# A minibinder against a STAS/SEC14 domain-containing protein

The starting design was a 93-residue minibinder that laid its first helix, with neighbouring loops and a strand, against a STAS/SEC14 domain-containing protein from Paraglaciecola.

Target sequence: MSRFPTHGSVELDIEENILLVEGCGPWNLESVVEAELEVVPLLKQLSVGPWGALVALRGDPIYVPDAAVFMSKVIREQKMLGRVASALIIEHSATPEFSKRHLGQIYDDAGERYRFFPNKEQAKWWLIQQIIHASR

Starting binder sequence: NLSSSSLMTLTLTNEKTKKIFIIKGNKKDLANPEVEVKEGESEPTLDEIDALADAIDLIADGKLDEPGQEVVITDEKGKIITRVKFSSSDDDQ

The predicted pose of the binder on its target:
Amino acid sequence: MSRFPTHGSVELDIEENILLVEGCGPWNLESVVEAELEVVPLLKQLSVGPWGALVALRGDPIYVPDAAVFMSKVIREQKMLGRVASALIIEHSATPEFSKRHLGQIYDDAGERYRFFPNKEQAKWWLIQQIIHASR
Amino acid sequence: NLSSSSLMTLTLTNEKTKKIFIIKGNKKDLANPEVEVKEGESEPTLDEIDALADAIDLIADGKLDEPGQEVVITDEKGKIITRVKFSSSDDDQ
Repeated sequence: MSRFPTHGSVELDIEENILLVEGCGPWNLESVVEAELEVVPLLKQLSVGPWGALVALRGDPIYVPDAAVFMSKVIREQKMLGRVASALIIEHSATPEFSKRHLGQIYDDAGERYRFFPNKEQAKWWLIQQIIHASR
Repeated sequence: NLSSSSLMTLTLTNEKTKKIFIIKGNKKDLANPEVEVKEGESEPTLDEIDALADAIDLIADGKLDEPGQEVVITDEKGKIITRVKFSSSDDDQ
């Protein structure tokens, strides 16, 4: 058993060259390690070319410090496998500006290109343009 | 839904390069708007993709919802870097 109840959830899916991420924070290291293990089999399909992440986050979308460091590391590794950008939606957060700065630091540390959007439709359009640009 | 009230055409001008983009789509389905560059122009740069995303966000915020409306985006010195204009319909093409 972990020393704390499991906090946060992550659900993963694939749509062509997009990794779909649905998360409800906050997240501890245990939850992000489980998500990384779940993404590994998906990377075979994604890594045939440039791909991106469409990330919809709810709750308090904050990673505890060791989880944040691990997330930056995972993203850096995935960029070596064709990850080019993340499009993010923060849904129903009480502190969206703090959450954006926190998440922005994780992505900046990973060298990821990212942008926040009010909805999945705008996020997906932007993300697809990133992927197309990388395919040139 | 392809009613004329849902269809949009916007013209985005990069004021530094004078490169022109035409954005077509349905206001209620912004997941894949059609973006055209003027014939002979290069493909969008990453900065131009971000400017197009800003234009789509203005539509979603309701700031560009009637023909003839225009929004300008400026740098920190007040110089206009992007101009976005709402056109009346698809038959503007």

Along the binder's helix, D50 and D54 formed salt bridges with target arginines, while L46, I49, L52 and I56 supplied nonpolar packing. The last two joined binder P33 and V35 around target W125, and the loop preceding the helix reached target R136.

All structures and binding effects described here came from computation, not measurement. Each variant carried one replacement and was compared with the incumbent, the best design up to that point.

## The interface helix

Checked in silico, D57Q looked like a large upgrade. Binder D57 had only grazed target P118 and Q122, whereas glutamine settled against P118, and binder D50 gained a backbone hydrogen bond to target R115. A neutral amide was probably easier than a carboxylate to shield from water beside the proline ring. This variant became the incumbent.

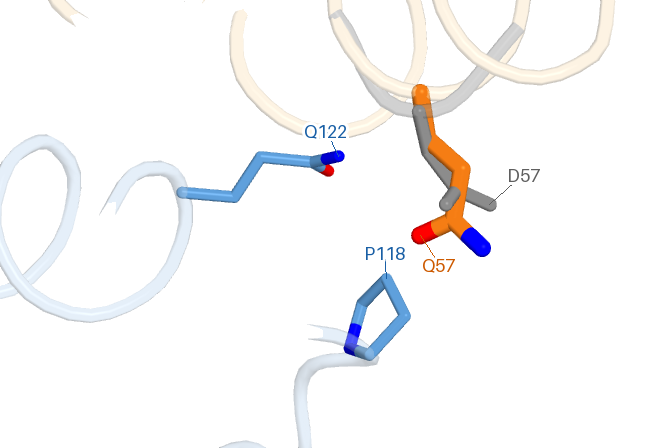
D57Q, with the old side chain in gray, the new one in orange, and target P118 and Q122 in blue. Throughout, dashed lines are the polar contacts of just the one model drawn; the text follows the consensus of the predictions, so the two can differ.

With D50L, the binder was predicted to rank far below the incumbent. The aspartate had formed salt bridges with target R113 and R115, a backbone hydrogen bond to R115 and a hydrogen bond to W126. Leucine offered neither charge nor a hydrogen-bonding side chain, which may be why no reliable binding arrangement emerged. D50 was retained.

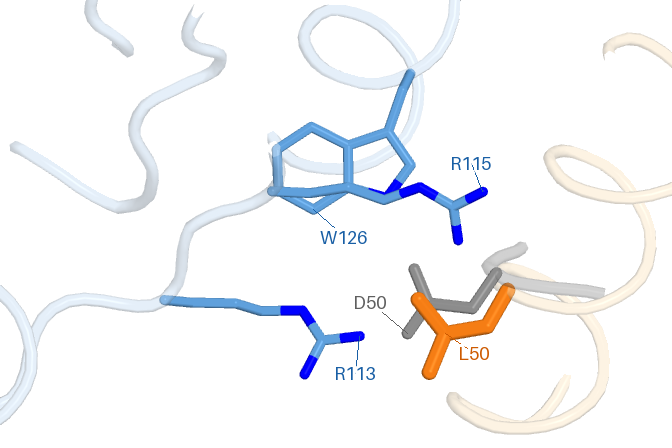
D50L, overlaid on the earlier design's pose, with target R113, R115 and W126.

For A53E, the computation gave much weaker binding. Binder A53 had sat mid-helix, in light contact with target R115, F117, W125 and W126, and the variant could not be placed with confidence. Glutamate might have paired with the arginine, but the space among the aromatic rings was probably too tight for a longer, charged side chain. Alanine stayed.

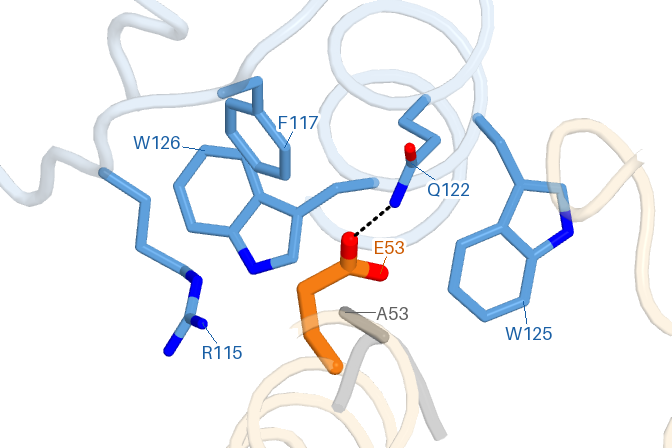
A53E among target R115, F117, Q122, W125 and W126.

The replacement I49R drew a prediction of greatly weakened binding. Isoleucine had rested against Q129 and H133 on the target's helix, and with arginine the complex had no well-defined geometry. Lost nonpolar packing and a positive charge near target R113 were both plausible causes, and the variant was set aside.

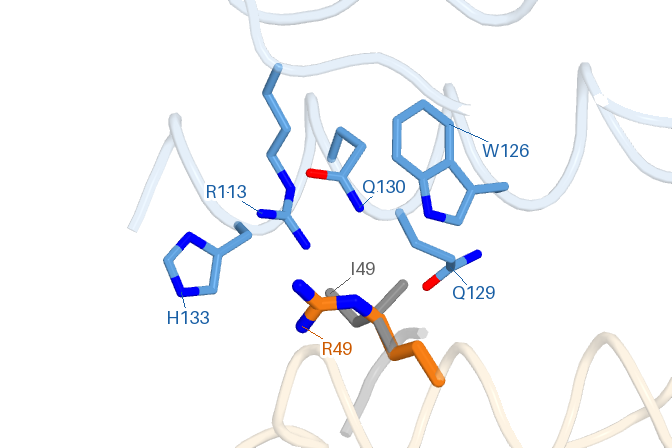
I49R, overlaid on the earlier design's pose, with target R113, W126, Q129, Q130 and H133.

In this binder, I49K sharply reduced predicted binding. Lysine likewise left the binder's placement uncertain. Together, the two variants suggested that target Q129 and H133, although polar, presented a surface better suited to a compact hydrophobic side chain than to a flexible cation. I49 remained.

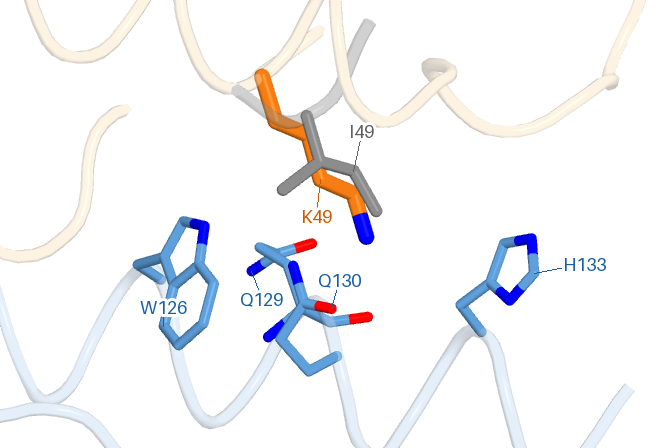
I49K, overlaid on the earlier design's pose, with target W126, Q129, Q130 and H133.

In the presence of L52K, modelled binding appeared greatly diminished. Lysine lay against target W125 as leucine had, but contacts shifted elsewhere. Binder L46 traded its packing against target R113 for Q130, I49 and A53 gained packing, and the binder's loops lost theirs against target E121 and R136. The likely cost was a charge partly buried beside the indole ring, and leucine was kept.

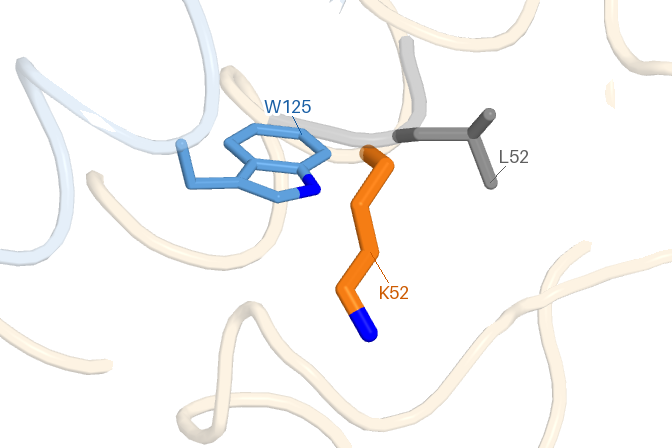
L52K beside target W125.

Evaluated in silico, L46Q looked like a downgrade. Near the start of the binder's helix, glutamine preserved leucine's packing against target R113 and H133 and made hydrogen bonds to R113 and Q130. However, binder D50 lost its salt bridge to R113. The added polar contact apparently did not repay that loss, and L46 stayed.

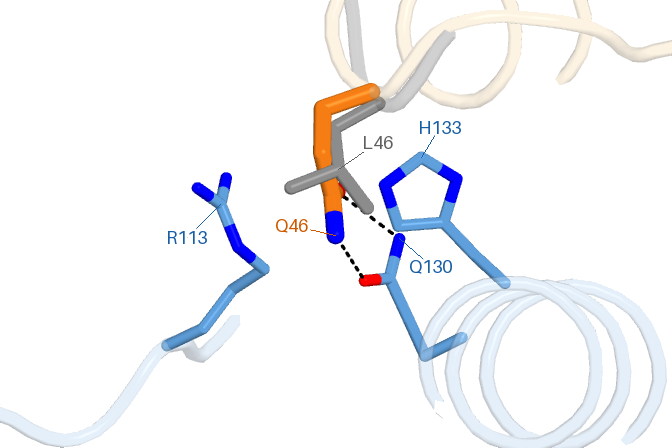
L46Q with target R113, Q130 and H133.

## The C-terminal tail

With D90E, the binder was predicted to rank alongside the incumbent. Neither acid made a lasting contact with the target from this terminal loop, so the extra methylene presumably had nothing to act on. The replacement was not carried forward.

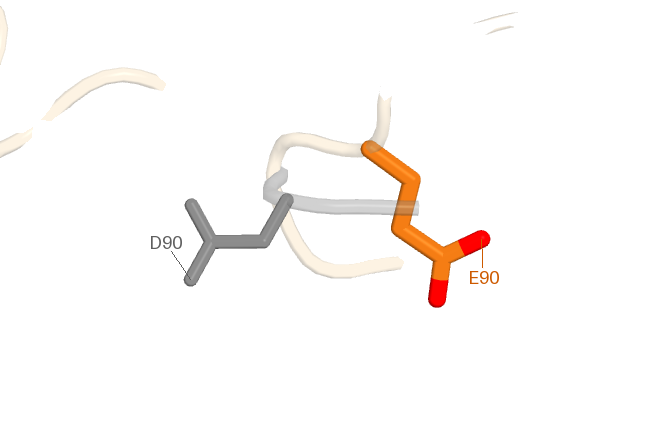
D90E, with no target residue close enough to be drawn.

## Around target W125 and R115

For P33L, the computation gave tighter binding. In this binder loop, proline's packing against target W125 gave way to a backbone hydrogen bond to the same residue, and binder A31 gained contact with target K124. Proline restricts the backbone and lacks an amide hydrogen, so replacing it plausibly allowed the new bond. P33L joined D57Q in the incumbent.

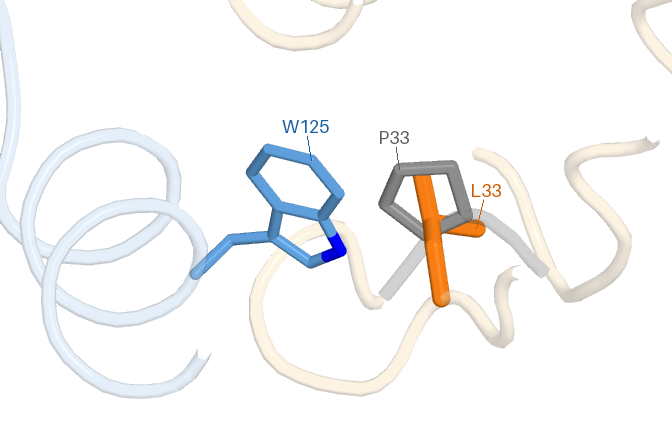
P33L beside target W125.

The prediction for L33E was a severe weakening relative to the incumbent. The backbone hydrogen bond to target W125 survived, but binder A31 lost target K124 and binder I49 lost target H133, despite new packing elsewhere against target P118 and Q122. The bond alone thus seemed insufficient, perhaps because a carboxylate was poorly accommodated near the nonpolar cluster around W125. L33 was retained.

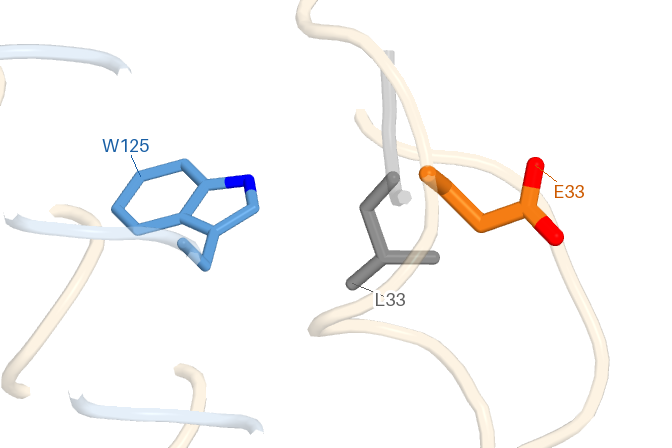
L33E beside target W125.

In this binder, L52M boosted predicted binding. Methionine leaned on target W125 from the helix just as leucine had, so the contacts alone did not explain the gain. A flexible, sulfur-containing chain may have fitted the ring more closely, without the charge that lysine had brought. L52M was added to the incumbent.

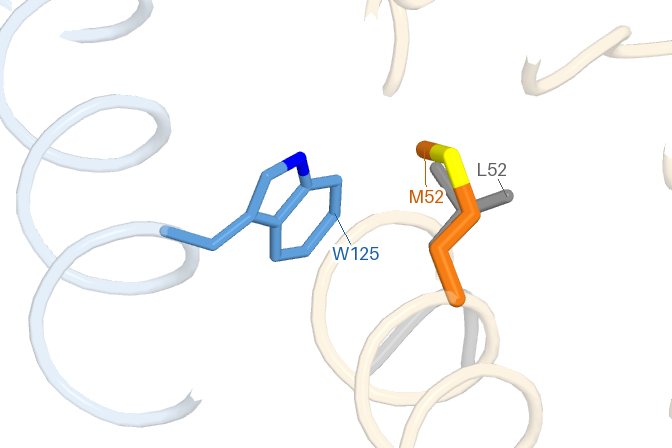
L52M beside target W125.

In the presence of D54H, computed binding appeared much diminished. The salt bridge from this helix position to target R115 dwindled to a glancing contact, and binder D50 lost its backbone hydrogen bond to that arginine. Histidine, mostly neutral, probably could not hold R115 in place as the carboxylate had. D54 stayed.

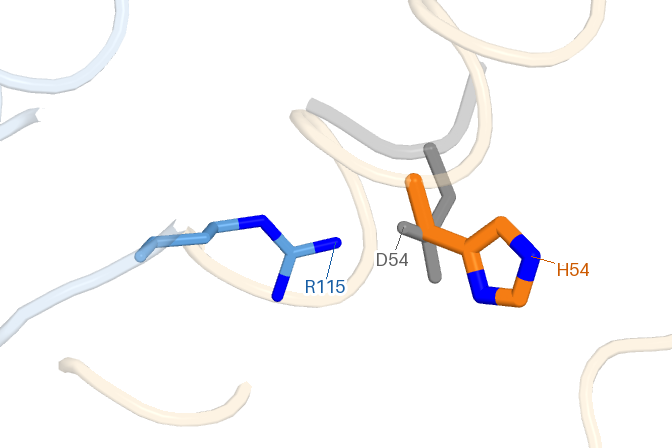
D54H beside target R115.

Checked in silico, L33W looked like an even trade. Tryptophan kept the loop's backbone hydrogen bond to target W125 and added packing against it. Binder Q57 gained a hydrogen bond to target Q122, and binder D29 no longer sat near the like charge of target E121, but binder V35 lost its hold on W125. These changes may have cancelled, and leucine remained.

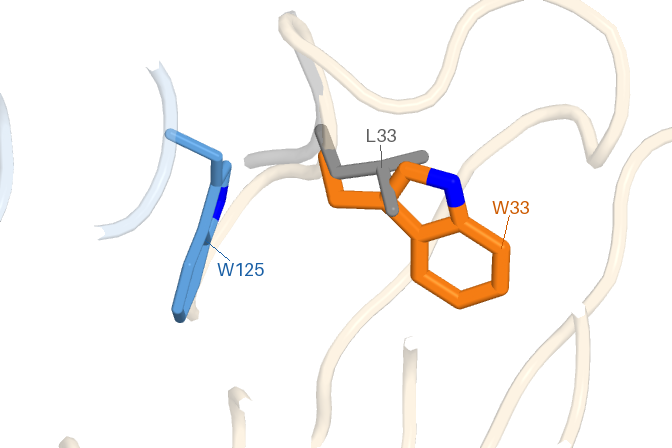
L33W beside target W125.

## The flanking strands and loops

With L7I, the binder was expected to rank level with the incumbent. This position in the binder's first strand had no persistent contact with the target as either isomer, consistent with the unchanged result. The replacement was not adopted.

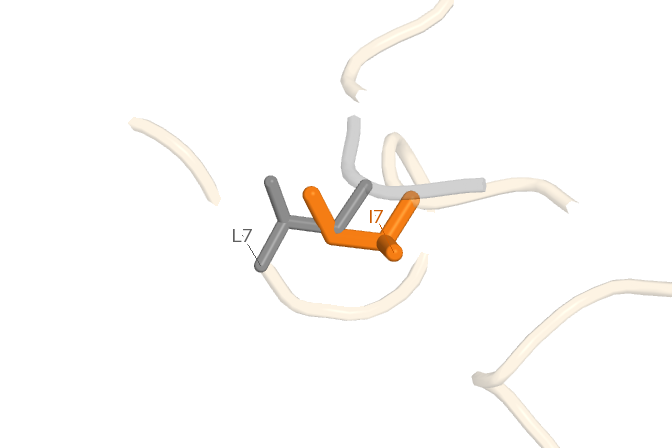
L7I, with no target residue near enough to be shown.

For A31L, the computation gave essentially unaltered binding. Alanine in this loop had packed against target E121 and K124, while leucine lay against K124 and W125 and made a backbone hydrogen bond to E121. Binder L30 also engaged E121, and binder L46 gained a backbone hydrogen bond to target R113. Why the additions brought no benefit was unclear, and A31 stayed.

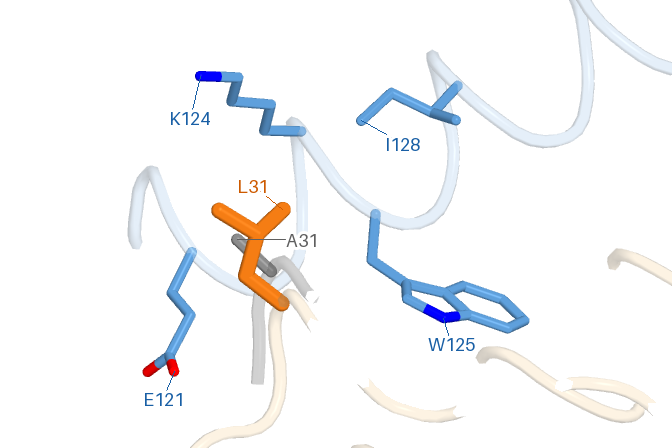
A31L with target E121, K124, W125 and I128.

The replacement P44D was predicted to weaken binding greatly. Binder P44, just before the helix, had made a backbone hydrogen bond to target R136, and the variant yielded no trustworthy model of the complex. Aspartate could in principle have made the same bond, so the loss of proline's rigidity was a plausible cause. P44 was kept.

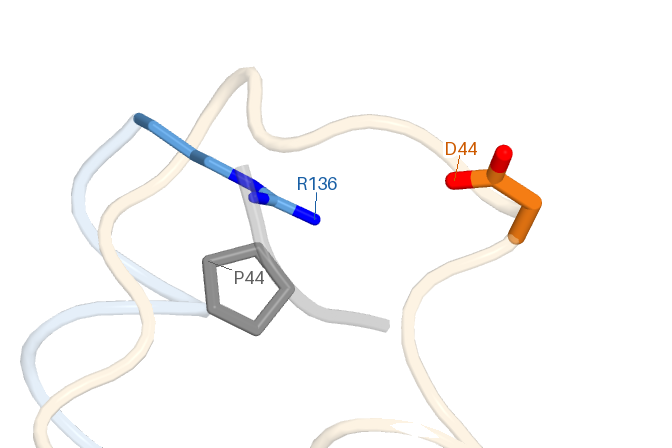
P44D, overlaid on the earlier design's pose, with target R136.

In this binder, V35L did not appreciably alter predicted binding. Valine in the third strand had packed against target W125, whereas leucine only brushed W125 and Q129. Binder I23 took up packing against the tryptophan, perhaps compensating, and the incumbent stood.

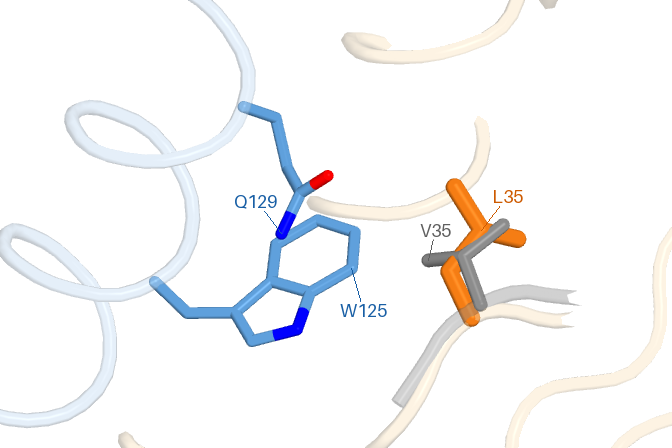
V35L with target W125 and Q129.

## The whole interface

The best design carried D57Q, P33L and L52M. It ranked far above the starting design in predicted binding, and its interface was modelled with confidence.

Final binder sequence: NLSSSSLMTLTLTNEKTKKIFIIKGNKKDLANLEVEVKEGESEPTLDEIDAMADAIQLIADGKLDEPGQEVVITDEKGKIITRVKFSSSDDDQ

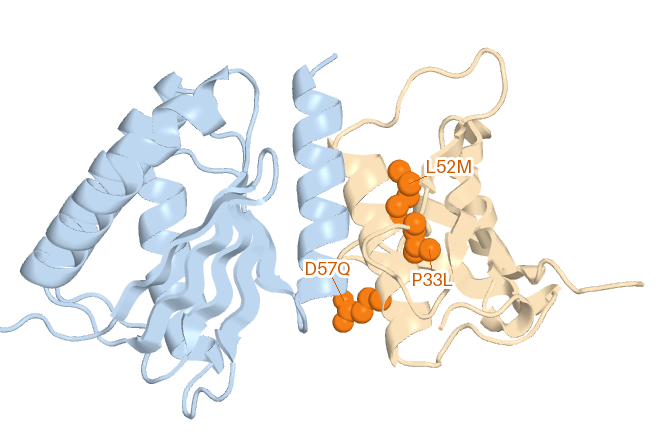
The final complex, with the target in pale blue, the binder in pale orange and the side chains changed by D57Q, P33L and L52M as orange spheres.

The predictions favored a binder that met two kinds of surface. Target R113 and R115 called for acidic partners, supplied by binder D50 and D54. The target's helix called for nonpolar packing, with binder L46 and I49 against H133 and, against W125, methionine in preference to leucine at binder position 52. Leucine or tryptophan at binder position 33 suited W125 by combining a hydrophobic side chain with a backbone hydrogen bond. Elsewhere in the binder, the predictions favored a small alanine at 53, neutral glutamine over aspartate at 57, and proline at 44.

The changes to avoid were charged side chains at binder positions 33, 44, 49, 52 and 53, glutamine at 46, and loss of the carboxylate at 50 or 54. Modest replacements at 7, 31, 35 and 90 were tolerated but offered no predicted gain.